A helical minibinder against a Caedibacter LuxR-type HTH protein

The starting design is a 69-residue minibinder with three helices. Its third helix lies against the target and supplies most of the interface, while the other two touch the edges of the site. The target is an HTH luxR-type domain-containing protein from Caedibacter sp. 37-49. All structures and binding effects described here are computed, and none has been tested by experiment.

Target sequence: MAINYNFHLTKREFECLSWLSEGMTAKEIAIKMNISHRTVEQYVKSIKEKTNFYRRSQLVTFFKKEEESINSLHNINDVRL

Starting binder sequence: SDLAAEVIERFKGMSRRELAAAADEMDSAFEREMAAASSPEERQKISYEAFIVYRIIFRLERALERQQQ

Predicted complex (target, then binder):
């Protein structure tokens, strides 16, 4: 399953989704990004509306699948300083 | 070579502050491109490019954070 490329996630929404895919809770994400828990919930809502995935497990599966595809094509997992 | 390699080369070696500023510039540029896009295909390309850029920036930021602790 591929990302629906007719939507655009902002940088902050992308960060939020990245942490979700790593298994963080909304509270942990709020601390990590130095924002309120409410703001995290707003990002998650926006992401769900843009992607048309309404369950967290669907979002995580979607993101991980796309990440694997991009990483295999572009070797992003080996990014170093 | 490919987009990912270009992005890595461009941002590799930046400080955390420089990288944050570059990420903000890229976010604004993608928003402008998306607003100007005239077809679903153009929007899809912009979204794909943004995903690659933000993924690399995310990875670089995490690597810098680990080194600065």

At the center, binder F51 sits among target F14, F63, E66 and I70. Binder Y54 covers target T10, K11 and F14, binder F58 rests against target S18 and W19, and binder R55 forms a salt bridge with target E67. Every mutation is in the binder, and each variant is built on and compared with the baseline, the best design up to that point.

The variant F30E, A50N, I56L underperforms by a wide margin in silico. In the baseline, binder F30 lies against target H8, binder A50 grazes the same histidine, and binder I56 meets target I76. The variant cannot be placed reliably on the target. Making the surface beside target H8 polar may be costly, but the mutations cannot be judged separately.

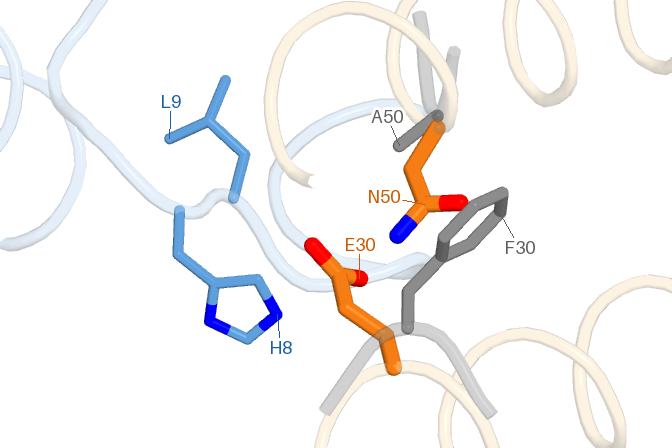
Binder mutations F30E and A50N near target H8 and L9, with old side chains in gray, new ones in orange and target residues in blue. Throughout, dashed lines are the polar contacts of just the one model drawn; only those that persist from model to model count as bonds in the text.

Together, A23L, F51M and R62W come out behind in the prediction. Binder positions 23 and 62 keep their partners, target K11 and W19. The methionine retains target F14 and F63 and reaches F62, but gives up E66 and I70, and the whole binder shifts. A flexible chain may fill this pocket less well than a flat ring.

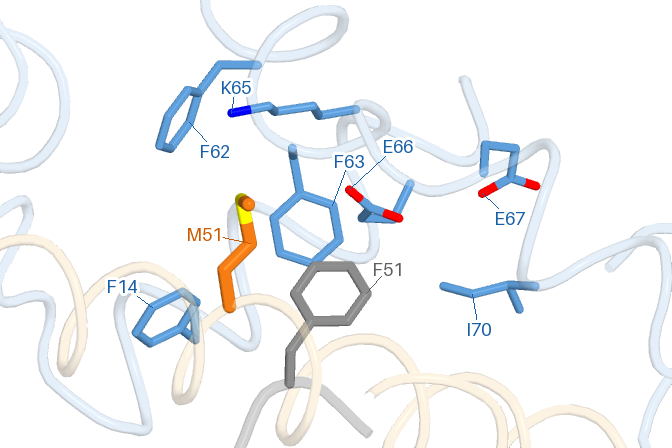
Binder mutation F51M among target F14, F62, F63, E66 and I70.

Combining A4L, F30W and Y48V is expected to reduce affinity. The original residues touch target H74, H8 and Y5, respectively, and binder Y48 also hydrogen-bonds to target H74. Valine cannot make that bond, although the variant's placement is too uncertain to establish a cause.

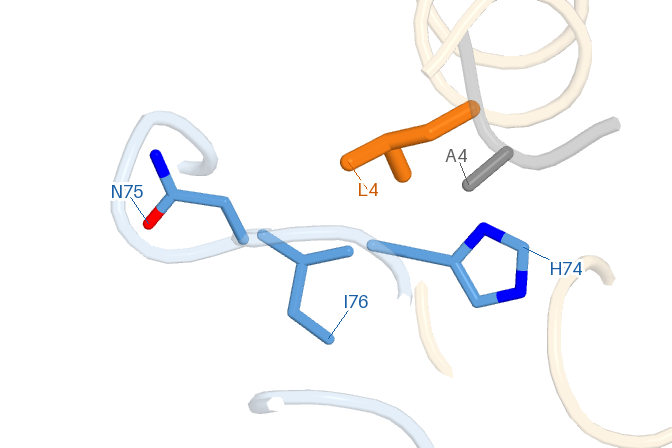
Binder mutation A4L beside target H74, N75 and I76.

E31D alone is predicted to be harmful. Binder E31 only brushes target H8 and T10, yet shortening it by one methylene leaves the model without a dependable binding arrangement. Such faint contacts do not explain the result.

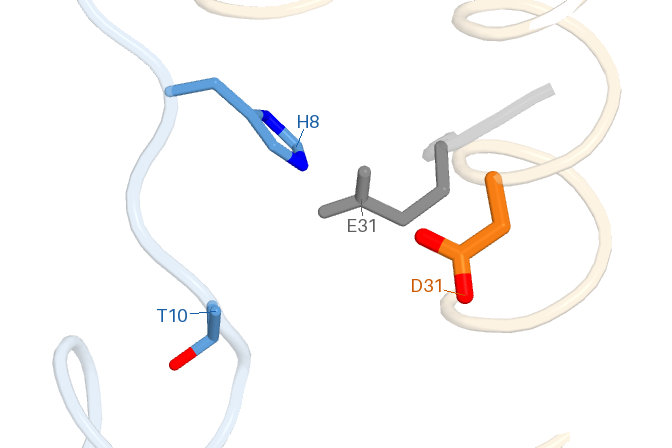
Binder mutation E31D near target H8 and T10.

D27E makes little difference in the prediction. The longer acid stays against target K11 and adds a hydrogen bond to its backbone. Elsewhere, the binder's third helix loses contact with target I76 and V79, which may offset the gain. The mutation is not kept.

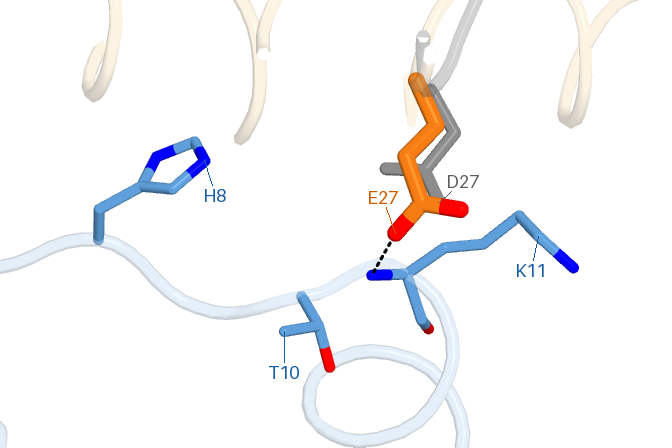
Binder mutation D27E with target H8, T10 and K11.

With A50Y, the design falls far behind in the prediction. The alanine sits just within reach of target H8, and the tyrosine variant has no reliable placement. Considered with the earlier variant containing A50N, this suggests there is little room for a larger side chain.

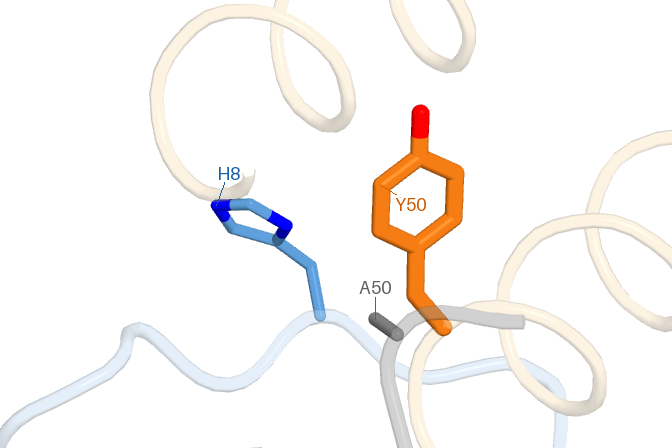
Binder mutation A50Y beside target H8.

The combination D2Y, K12I, R59Y underperforms in silico. Binder Y59 lies against target I76 and N77, whereas the arginine met target V79. Binder position 2 loses its faint contact with target H74, and the new isoleucine only skims target V79, from which binder L60 withdraws. No single cause stands out among these peripheral changes.

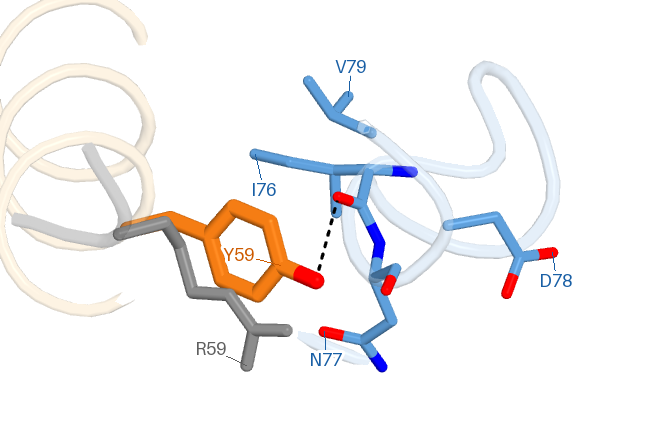
Binder mutation R59Y with target I76, N77, D78 and V79.

D2N is predicted to be harmless but brings no advantage. A glancing contact with target H74 disappears, binder Q44 reaches target N4, and binder R59 and L60 leave target V79. The starting design remains the baseline.

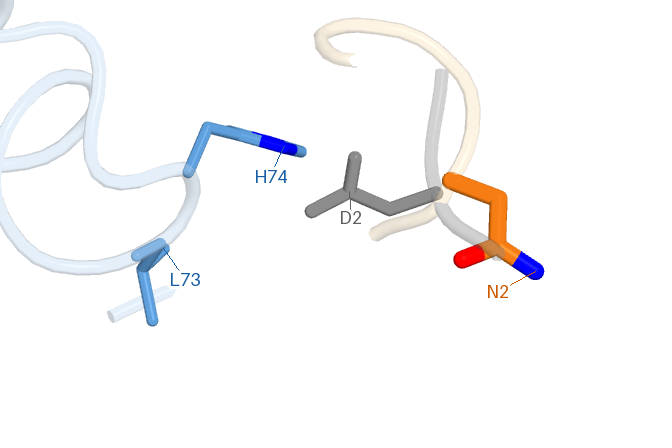
Binder mutation D2N near target L73 and H74.

A23G is expected to enhance affinity and enters the baseline. The alanine's methyl group rests against target K11, whereas glycine hardly reaches it. Glycine usually costs helix stability, so the benefit may come from giving the lysine more room, a reading consistent with the earlier variant containing A23L.

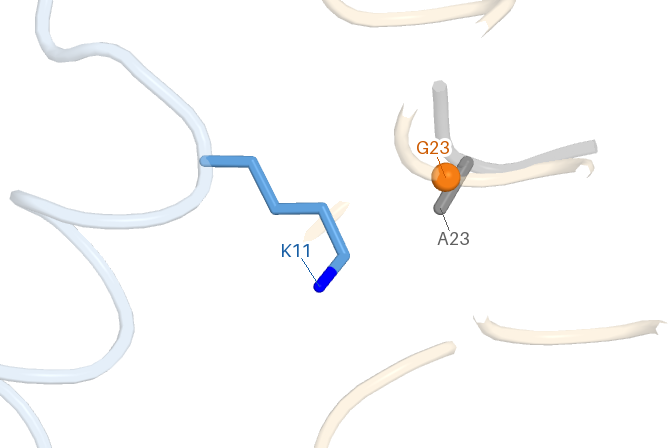
Binder mutation A23G beside target K11.

Adding L3I, A20Q and Y54F outperforms that baseline in silico, and all three are carried forward. Binder I3 and Q20 make light new contacts with target H74 and K11, respectively. Binder F54 covers target T10, K11 and F14 just as tyrosine did. The hydroxyl therefore seems dispensable, though the source of the gain is unclear.

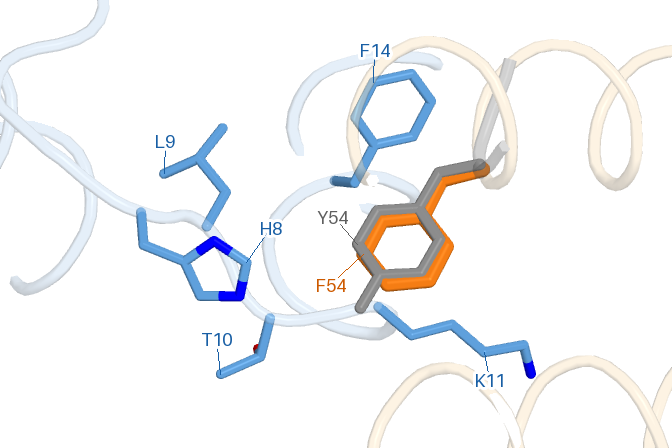
Binder mutation Y54F with target H8, L9, T10, K11 and F14.

The set I8V, D27S, R55L is predicted to be harmful. In the current baseline, binder D27 hydrogen-bonds to the backbone of target K11, while binder R55 pairs with target E67 and hydrogen-bonds to target N71. Serine and leucine lose these polar links, although binder R59 takes over those to target E67 and N71. Valine also loosens the contact with target V79, so the cost may be spread over several sites.

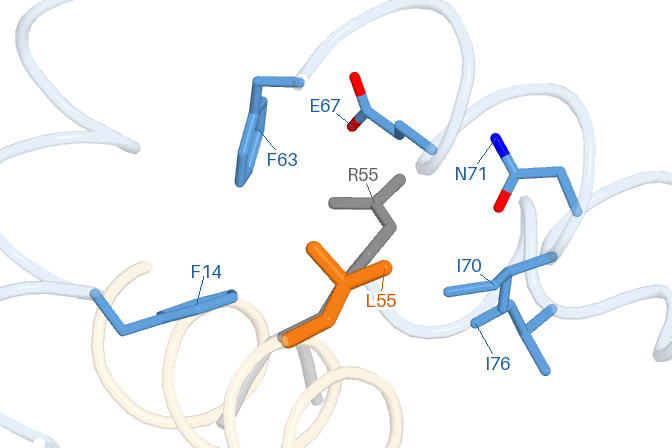
Binder mutation R55L among target F14, E67, I70 and N71.

E31A, I52V and R55S together come out ahead in the prediction and join the baseline. Binder S55 stays against target F14 and replaces the salt bridge to target E67 with a hydrogen bond. Binder V52 keeps target I70 but releases H74. Binder A31 makes no lasting contact, while binder S47 gains a hydrogen bond to target H8. Smaller side chains may let the helix seat better, with serine offering target E67 a polar partner that leucine could not.

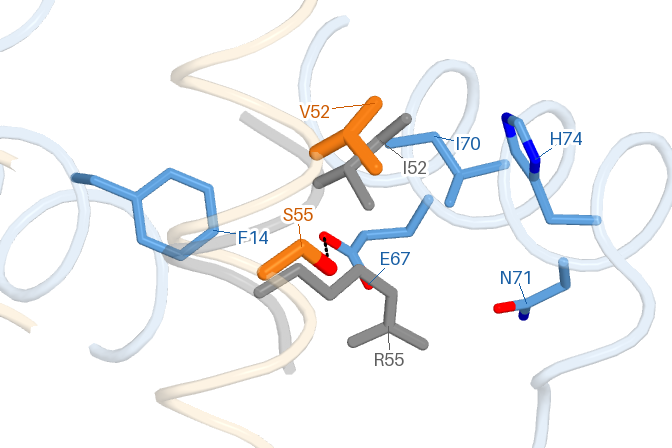
Binder mutations R55S and I52V with target F14, E67, I70, N71 and H74.

A variant carrying A4Q, F54T and F58W is expected to reduce affinity. Binder Q4 still meets target H74, and the tryptophan preserves contacts with target F14, E15, S18 and W19 while hydrogen-bonding to S18. The threonine, however, loses target T10, and a salt bridge between binder D24 and target K11 disappears. Removing the ring at binder position 54 is a plausible, though unisolated, cause.

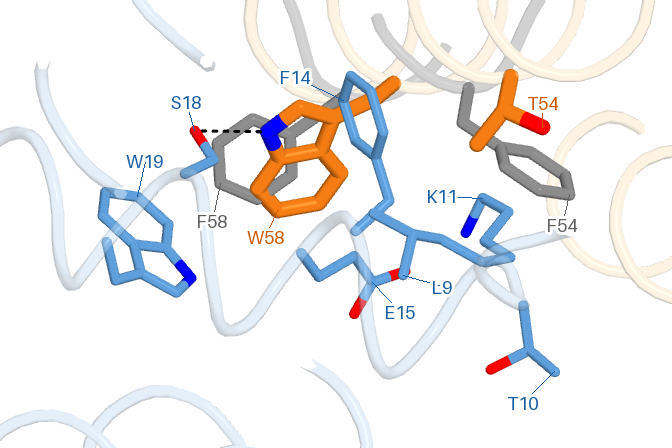
Binder mutations F58W and F54T with target T10, K11, F14, E15, S18 and W19.

Introducing Q44R, Y48R and F58K makes the design underperform in silico. Both arginines still touch target Y5, but the glutamine's hydrogen bond to target N6 is gone. The lysine only grazes target F14 and S18, where phenylalanine also covered target E15 and W19. Uncovering this partly aromatic surface probably contributes.

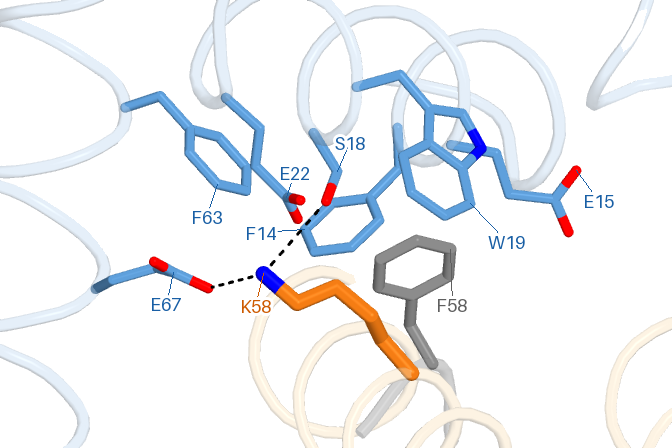
Binder mutation F58K near target F14, E15, S18, W19 and E22.

The prediction puts F51V, R59K and E65I behind the baseline. By this stage binder F51 reaches target Y5, L9, F14, F62, F63, E66 and I70, and valine keeps only Y5, F14 and E66. The other mutations remove salt bridges from binder R59 to target E67 and from binder E65 to target K32. Both an underfilled pocket and lost charge pairing could matter.

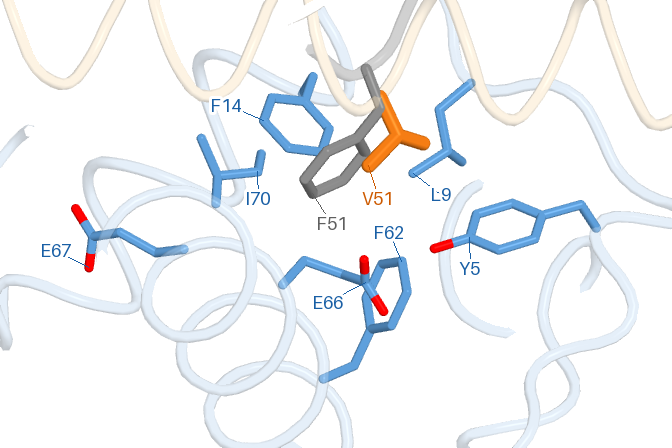
Binder mutation F51V among target Y5, L9, F14, F62, E66 and I70.

F51Y, R59Q and E65Q are jointly predicted to be harmful. Tyrosine keeps most of the pocket contacts but loses target F63, and its hydroxyl may be poorly suited to such nonpolar surroundings. Binder Q59 retains the hydrogen bond to target N71, but neutral glutamines cannot form the salt bridges to target E67 and K32, which could equally explain the result.

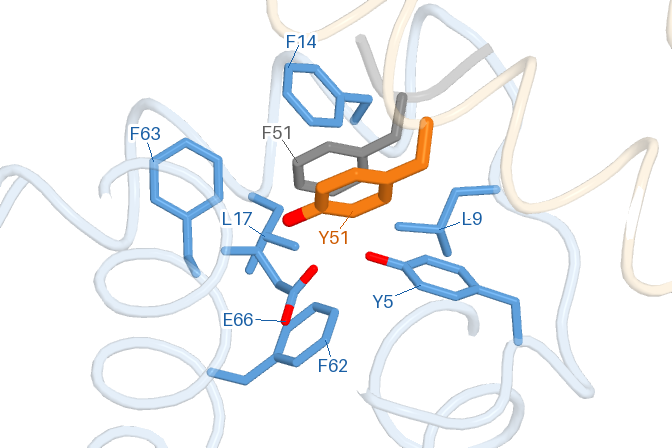
Binder mutation F51Y among target Y5, L9, F14, F62, F63 and E66.

The variant D2Y, F58R, E65D comes out about level in the prediction and is not adopted. Binder positions 2 and 65 lose their links to target H74 and K32, respectively. Unlike the earlier lysine, binder R58 lies along target F14, S18 and W19, and it adds a hydrogen bond to target S18 and a salt bridge to target E22. Its flat guanidinium group may stand in for the ring and compensate for the losses.

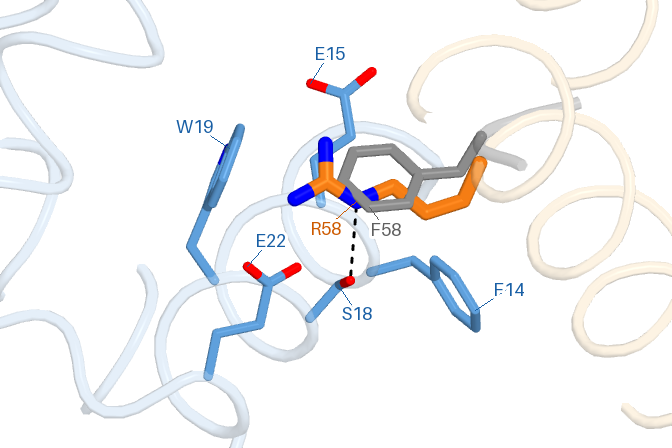
Binder mutation F58R with target F14, E15, S18, W19 and E22.

The best design overall carries L3I, A20Q, A23G, E31A, I52V, Y54F and R55S. It far outperforms the starting design in silico, and its interface is modeled with confidence.

Final binder sequence: SDIAAEVIERFKGMSRRELQAAGDEMDSAFAREMAAASSPEERQKISYEAFVVFSIIFRLERALERQQQ

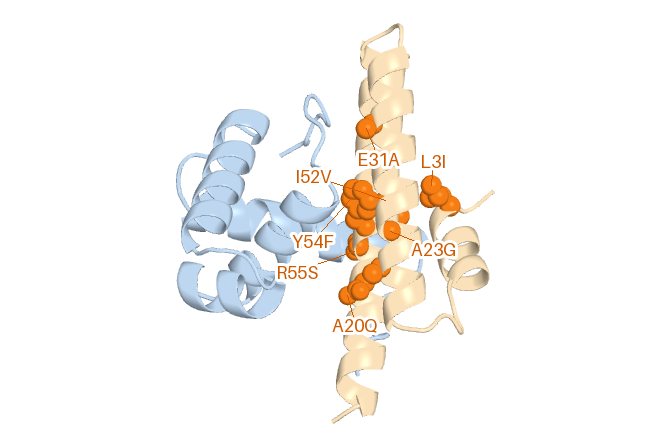
The final complex, with the target in pale blue, the binder in pale orange and side chains that differ from the start as orange spheres.

For this target, the predictions favor a helix with an aromatic face: binder F51 in the pocket lined by target L9, F14, F62, F63 and I70, binder F54 over target T10, K11 and F14, and binder F58 against target S18 and W19, where arginine may also serve. Around that core they favor polar partners, with binder D27 and S47 bonding to the target backbone, binder S55 and R59 engaging target E67, and binder D24, R62 and E65 pairing with target K11, E22 and K32, respectively.

The predictions also favor small side chains nearby, most directly glycine at binder position 23 and alanine at 50, and, as a group, alanine at 31, valine at 52 and serine at 55. The clearest things to avoid are bulk at position 50 and aspartate at 31. Variants with several mutations also argue, less directly, against replacing binder F51, removing the ring at 54, placing lysine at 58, or giving up the charge pairs at 59 and 65 without compensation.